The target is a winged helix-turn-helix domain-containing protein from Deinococcus.

Target sequence (residues cited without a prefix): MSLPGGFTLQFLRREVTDPAGAALPLTPREFGLLEGFALQPERASSREELISRIWAGQPEVDSRVVDVYVGNLRRKLGEGVIVTVRGYGYRLGERGA

Starting antibody Fv (heavy chain H: and light chain L:, each numbered sequentially): VH: EVQLVESGGGLVQPGGSLRLSCAASGFTISNAWMHWVRQSPGKGLEWVARIKPSDGDIRYADSVKGRFTISADTSKNTAYLQMNSLRAEDTAIYYCSREDDESPLEFAYWGQGTLVTVSS VL: DIQMTQSPILLSASVGDRVTITCRASQDVEIFVAWYQQRTNGSPRLLIYSADQLQSGVPSRFSGSRSGTDFTLTISSLQPEDIADYYCQQIFLAKATFGAGTKVEIK

Structure prediction before any mutation:
């Protein structure tokens, strides 16, 4: 699946490749969060929805851990990979916007 | 320069009340995550409460829930901890702390603390 | 609630020694552990965040690491100014909790 910034999400290999085709290391949690956005690319999700979906069964997890992992993804994939929906949460960035 | 100054500590009898203040300078508290953390003599650190004033996101430790109220007055750039039904085990130095702007969940800034003594 | 079990309670070492403080979380807290230094009569000072990230202005002799639910603060070469109490903290849950602390002294 093509991502913003020329990156590619490889679902079966569970990896991301950069525009040159080299593997970009993501932690399992970073990959899981990115995968969650990519499976619903037009859906904006609140922090609480992301906790419920990705940290299922752990309702006491601080919803702000999402912000930390979004920051990690932006550092690795570029600022455009995840878009902040002001006052709501996050969504996947648009390819070629 | 970020500064946090706690005040309002003192000696109080069991069952009494105190209101602690945390005067902030060098930043605006409205969008900051502000915390109260206490430290008992001879004991370690214990998180007490947090607030983000703009969102009204408030959480308490179980040991103080129902007795303590965290609040903020953004016009005075000050956070507060109203402590009611005080017990001897609430005796501690109370610190005000702020998270870092760019790295959430990091207690990067601390005041010097204010001592609360609950004793007959 | 998550319990943070810190060891040792007291660590006595010589200047120049490599010292290690361990903190075990009672359940998975992912990377969300911080380490603090507190000198006598001082306020806590953040050293390490996100398990292994060095806070700005902290000497490079301090480092953090994670292995599952075990977290380690290392001082590669103990200095006299490192005499302090050290605390770990989990912030994975909204109800943050601290370890009981480790007193570091020079023998």
């Amino acid at each position: 699946m093509s991502l913003p910034g020329g990156f590619t999400l490889q679902f079966l290999r569970r990896e991301v490749t950069d525009p040159a085709g080299a593997a970009l290391p993501l932690t399992p949690r970073e990959f899981g969060l990115l995968e969650g956005f990519a499976l619903q690319p037009e859906r904006a999700s609140s922090r609480e929805e992301l906790i419920s979906r990705i940290w299922a069964g752990q309702p006491e997890v601080d919803s702000r851990v999402v912000d930390v992992y979004v920051g990690n993804l932006r550092r690795k994939l570029g600022e455009g990979v995840i878009v902040t929906v002001r006052g709501y949460g996050y969504r996947l960035g648009e390819r070629g916007a | 320069e970020v500064q946090l100054v706690e005040s309002g500590g003192g000696l109080v009898q069991p069952g009494g009340s105190l209101r602690l203040s945390c005067a902030a300078s060098g930043f605006t508290i409205s969008n900051a995550w502000m915390h109260w953390v206490r430290q008992s003599p001879g004991k370690g650190l214990e998180w007490v409460a947090r607030i983000k004033p703009s969102d009204g996101d408030i959480r308490y430790a179980d040991s103080v829930k129902g007795r303590f109220t965290i609040s903020a007055d953004t016009s005075k750039n000050t956070a507060y901890l109203q402590m009611n039904s005080l017990r001897a085990e609430d005796t501690a130095i109370y610190y005000c702390s702020r998270e870092d702007d760019e790295s959430p969940l990091e207690f990067a800034y601390w005041g010097q603390g204010t001592l609360v003594t609950v004793s007959s | 609630d998550i319990q943070m079990t810190q060891s040792p309670i007291l660590l006595s070492a010589s200047v120049g020694d490599r010292v290690t403080i361990t903190c075990r979380a009672s359940q998975d807290v992912e990377i969300f552990v911080a380490w603090y230094q507190q000198r006598t009569n001082g306020s806590p000072r953040l050293l390490i965040y996100s398990a292994d990230q060095l806070q700005s202005g902290v000497p490079s002799r301090f480092s953090g690491s994670r292995s599952g639910t075990d977290f380690t603060l290392t001082i590669s070469s103990l200095q006299p100014e490192d005499i302090a109490d050290y605390y770990c903290q989990q912030i994975f849950l909204a109800k943050a909790t601290f370890g009981a602390g480790t007193k570091v002294e020079i023998k």

Every structure and effect here is a computer prediction, with nothing measured in a lab.

## Step 1

With the starting design as the template, what does L:E30R + L:F32L + L:A94H do?

Prediction: The modelled interaction gets much weaker. In the template, L:E30 forms a salt bridge with R29 and hydrogen bonds with W55 and Y69. L:F32 rests against the helical residues V65, V68 and Y69, and L:A94 bonds backbone to backbone with E60. The variant cannot be placed reliably, but an arginine facing R29 plausibly turns attraction into repulsion.

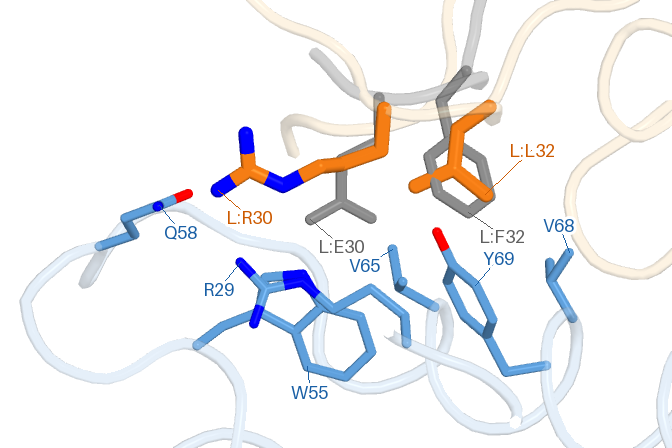
L:E30R + L:F32L near R29, W55, V65 and Y69, with old side chains gray, new ones orange and target residues blue. Throughout, dashed lines are the polar contacts of just the one model drawn; a bond that most other predictions lack is treated as absent in the text.

## Step 2

How does H:L105R + L:E30D + L:F32Y fare?

Prediction: Computed binding goes down sharply. No dependable structure emerges, so the cause is uncertain. H:L105 lies against R64 and V65, where arginine would meet a like charge. The shorter L:D30 might also fall short of R29, and L:Y32 brings a hydroxyl to a largely nonpolar patch.

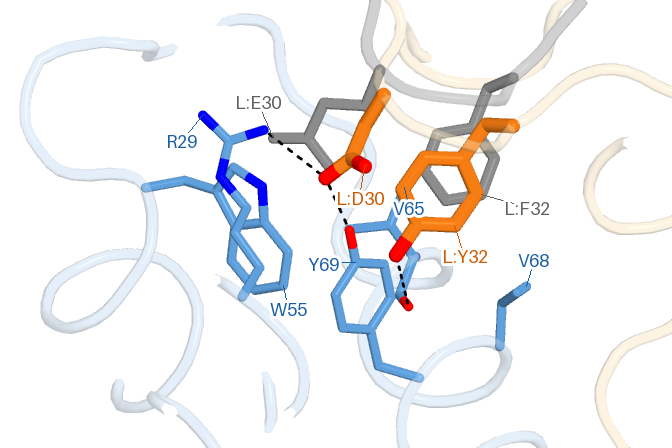
L:F32Y + L:E30D beside R29, W55, V65, V68 and Y69.

## Step 3

What follows from H:P104L + L:F32M?

Prediction: The pair is predicted to be deleterious. H:P104 only grazes D67 and V68, whereas leucine settles against V68 and G71. However, L:M32 loses the ring's contact with Y69, and H:L105 lets go of R64 and V65. These losses may outweigh the added packing.

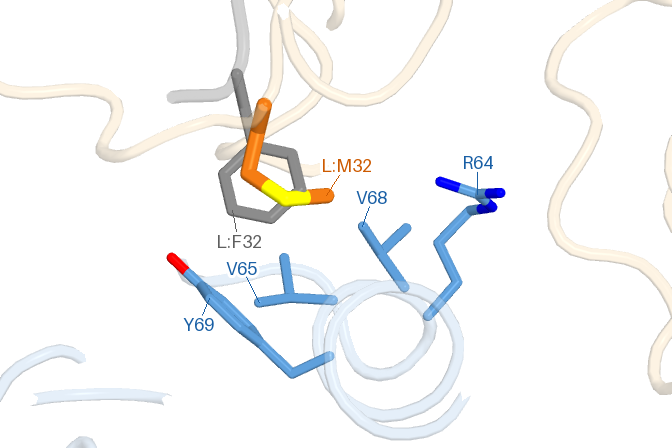
L:F32M with R64, V65, V68 and Y69.

## Step 4

What is the effect of H:S103H + L:L93S?

Prediction: The modelled interaction gets stronger, and this variant becomes the template. H:H103 brushes R75, where serine had no steady partner. L:S93 keeps the leucine's contact with E60 but gives up V61, while H:P104 now rests on V68. These small shifts do not clearly explain the gain.

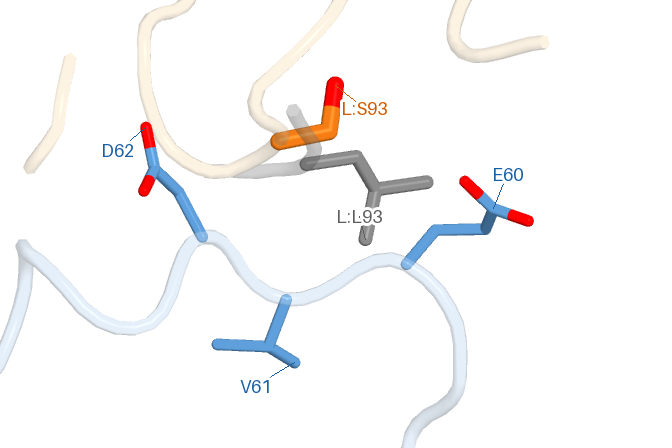
L:L93S next to E60, V61 and D62.

## Step 5

How does the template respond to L:I91V + L:F92Y?

Prediction: Computed binding goes up, and both changes are carried forward. L:Y92 trades packing against W55 for a hydrogen bond to Q58, keeping the V61 contact and the backbone bond to D62. Its hydroxyl may suit this partly polar loop. Position L:91 only skims D62 before and after, though its contribution cannot be excluded.

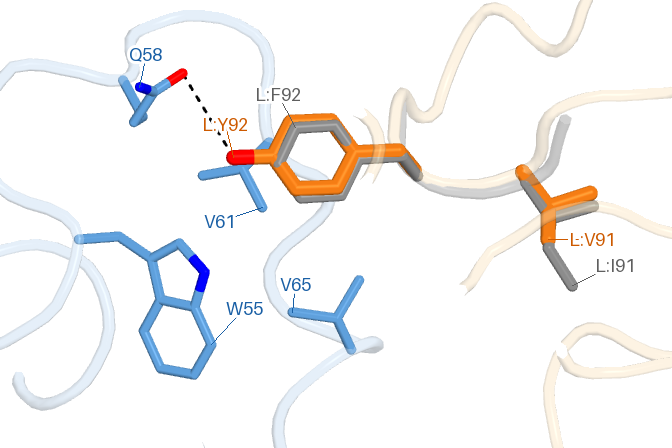
L:F92Y + L:I91V among W55, Q58, V61 and V65.

## Step 6

What happens with L:F32L + L:Y92Q?

Prediction: The pair is predicted to be neutral, so the template stays. Leucine still covers V65, V68 and Y69, and L:Q92 hydrogen bonds to R29 and W55 as well as Q58. Meanwhile L:E30 loses its R29 salt bridge and W55 bond, engaging T27 and the R29 backbone instead. Gains and losses may cancel.

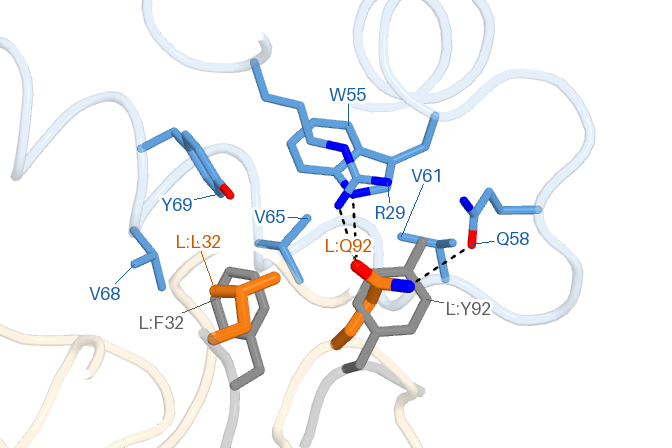
L:Y92Q + L:F32L with R29, W55, Q58, V65 and Y69.

## Step 7

Where does H:H103E + H:E106T + L:A94V lead?

Prediction: The set is predicted to be beneficial and gives the new template. H:E103 forms a salt bridge with R75, which histidine never held steadily. Position H:106 has no lasting target contact either way, and L:V94 leans on D62 as alanine did. The new charge pair is the likeliest explanation, although it is not tested alone.

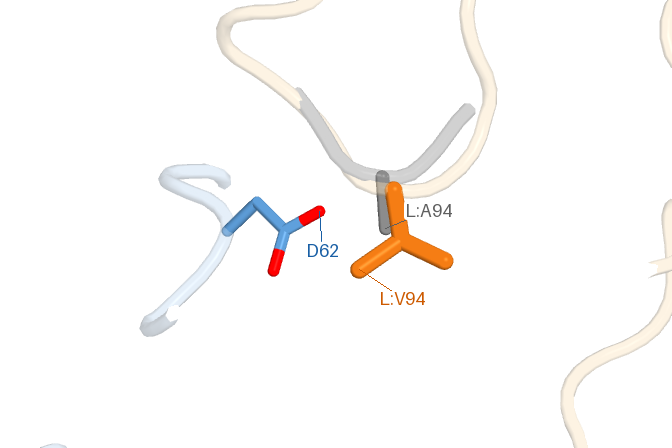
L:A94V beside D62.

## Step 8

What does H:E99G + L:E30S do?

Prediction: Computed binding drops steeply. The changes remove the acids that pair with R64 and R29, and the variant has no trustworthy placement. Losing both salt bridges probably matters, but their shares cannot be separated.

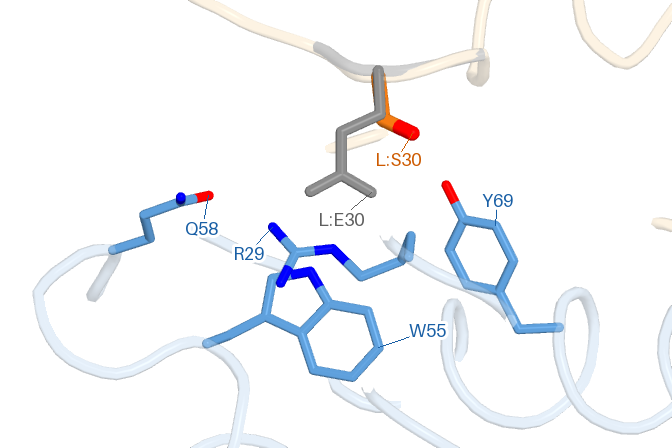
L:E30S, overlaid on the template's pose, near R29, W55, Q58 and Y69.

## Step 9

How does L:E30L + L:Y92K compare with the template?

Prediction: The modelled interaction becomes far weaker. Leucine cannot make the glutamate's polar bonds and merely grazes R29, W55 and Y69, while L:I31 also loses Y69. L:K92 bonds to the P59 backbone in place of Q58. The dismantled network around L:30 is a likely cause, and the added positive charge may compound it.

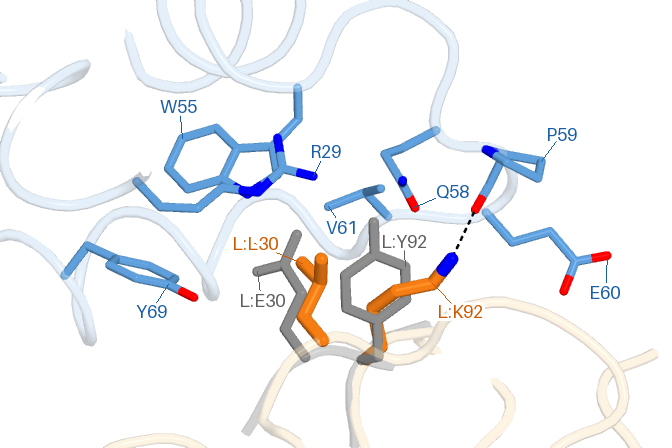
L:Y92K + L:E30L with R29, W55, Q58, P59 and Y69.

## Step 10

What comes of L:V91M + L:Y92K?

Prediction: The pair is predicted to be strongly deleterious. Lysine retains the tyrosine's links to Q58, V61 and D62, L:M91 only brushes R64, and H:P104 slips off D67. The contacts hardly explain so large a loss. A positive charge near this arginine-rich surface, or extra bulk at L:91, could be responsible.

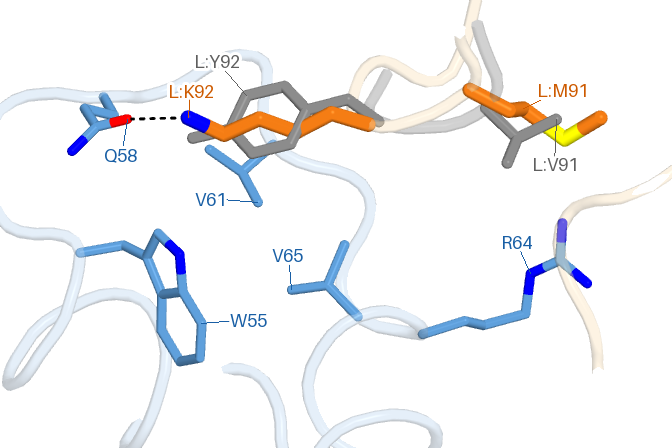
L:Y92K + L:V91M near W55, Q58, V61 and R64.

## Step 11

What is the result of H:R50D + H:E103Y + L:F32V?

Prediction: Computed binding goes down a long way. H:D50 loses the arginine's salt bridge to D62, although H:R59 steps in. H:Y103 lies against R75 without pairing its charge, and the small L:V32 reaches Y69 but neither V65 nor V68. Any of the three could contribute.

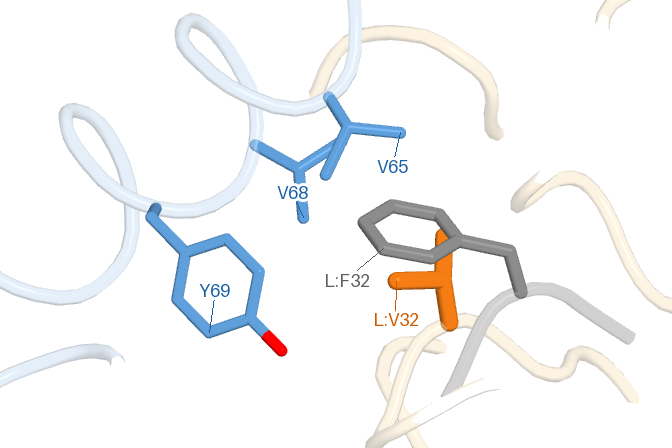
L:F32V facing V65, V68 and Y69.

## Step 12

How does L:Y92F + L:S93L turn out?

Prediction: The modelled interaction is about unchanged, and the template is kept. Restoring these starting residues exchanges the Q58 hydrogen bond for packing of L:F92 against W55 and of L:L93 against E60 and V61. The target loop seems to accept either arrangement, which cautions against crediting steps 4 and 5 to these positions alone.

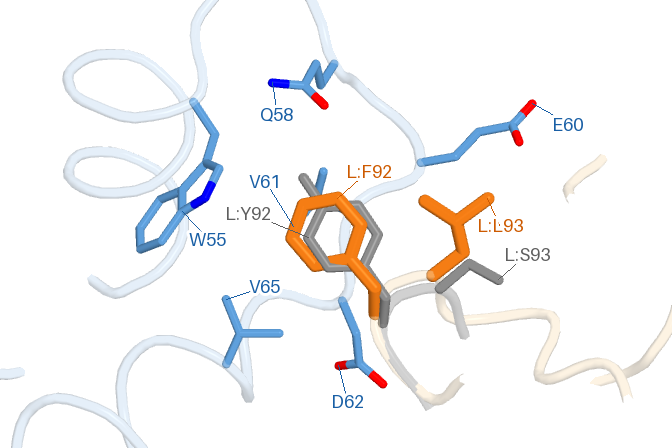
L:Y92F + L:S93L alongside W55, Q58, E60 and V61.

## Step 13

What effect does L:Y92E + L:S93G + L:V94A have?

Prediction: The trio is predicted to be highly deleterious. With no reliable bound structure, the reasons are conjecture. Glutamate replaces the ring that sat on V61 and may be repelled by E60 and D62, glycine may loosen the binder's loop, and alanine offers D62 less surface.

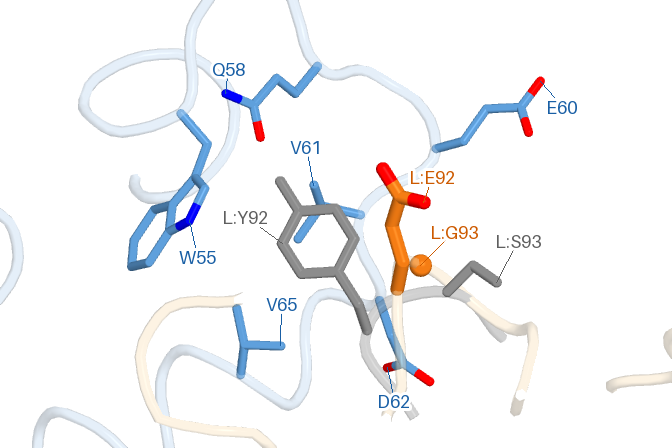
L:Y92E + L:S93G near Q58, E60, V61 and D62.

## Step 14

What does L:F32L + L:V91H bring?

Prediction: Computed binding goes down. Leucine again keeps V65, V68 and Y69, while L:H91 lightly meets V65 and V68 instead of D62. Since L:F32L belongs to the neutral pair in step 6, suspicion falls on the bulkier, more polar histidine, though L:Y92Q may have masked a cost there.

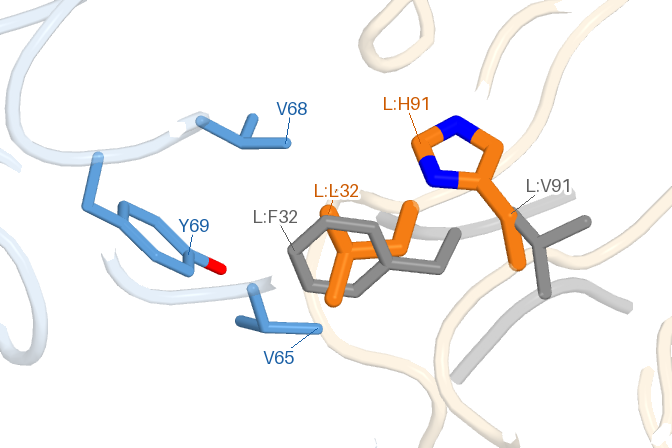
L:F32L + L:V91H by V65, V68 and Y69.

## Step 15

How does H:L105F + L:S50W + L:Y92F perform?

Prediction: The modelled interaction gets weaker. H:F105 adds D62 and V68 to the leucine's partners, L:W50 newly reaches V68, and L:F92 swaps Q58 for W55. Yet the H:E103 salt bridge to R75 disappears, as do the contacts of H:P104 with D67 and L:I31 with Y69. The larger rings may displace more useful interactions.

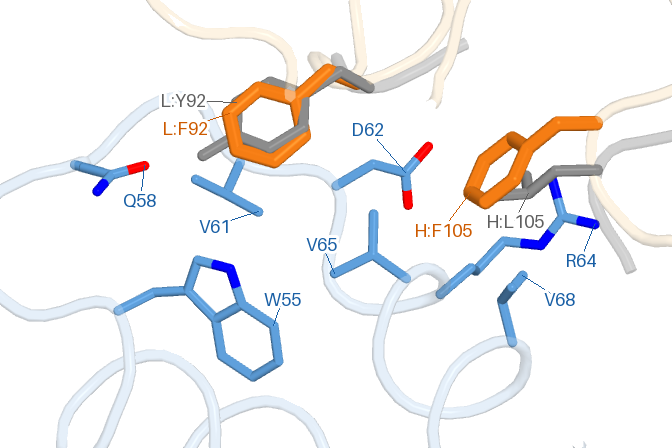
L:Y92F + H:L105F among W55, Q58, D62, R64 and V68.

## Step 16

What happens after H:E99H + L:Y92L?

Prediction: Computed binding falls heavily. H:H99 loses the salt bridge to R64 and finds no steady replacement. L:L92 keeps V61 and the D62 backbone bond but drops Q58. Because step 12 gives up that same Q58 bond without net cost, the missing acid is the likelier cause.

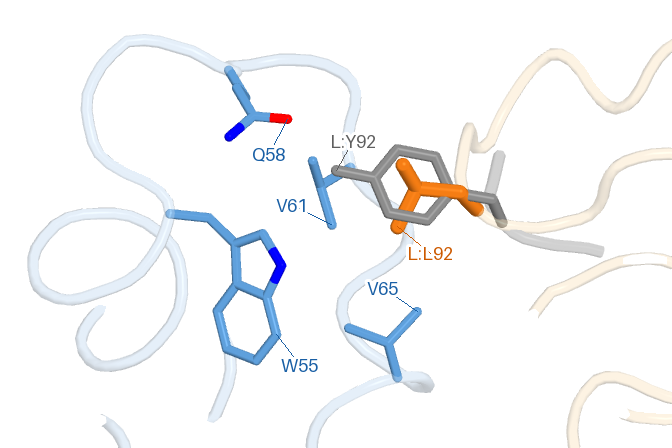
L:Y92L with W55, Q58, V61 and V65.

## What the predictions favor

The best design is the template from step 7, whose predicted binding is far stronger than the start's. It carries H:S103E + H:E106T + L:I91V + L:F92Y + L:L93S + L:A94V.

Final sequence: VH: EVQLVESGGGLVQPGGSLRLSCAASGFTISNAWMHWVRQSPGKGLEWVARIKPSDGDIRYADSVKGRFTISADTSKNTAYLQMNSLRAEDTAIYYCSREDDEEPLTFAYWGQGTLVTVSS VL: DIQMTQSPILLSASVGDRVTITCRASQDVEIFVAWYQQRTNGSPRLLIYSADQLQSGVPSRFSGSRSGTDFTLTISSLQPEDIADYYCQQVYSVKATFGAGTKVEIK

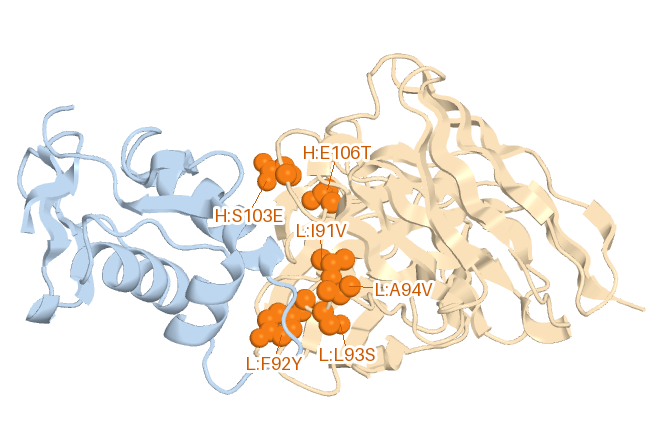
The whole final complex, with the target pale blue, the binder pale orange and side chains that differ from the start as orange spheres.

The predictions favor glutamates facing the target's arginines: L:E30 at R29, H:E99 at R64 and H:E103 at R75, with H:R50 answering the acidic D62. Nonpolar side chains cover the helix from R64 to Y69, namely H:W33, H:P104, H:L105, L:I31 and L:F32. Against the loop around V61, they favor an uncharged residue at L:92, either tyrosine or, in the combinations tried, phenylalanine or glutamine, next to a compact valine at L:91.

They disfavor removing the salt bridges, charging L:92, enlarging L:91, shrinking L:32 to valine and crowding the helix with extra rings. Each of these lessons is inferred from changes made in combination.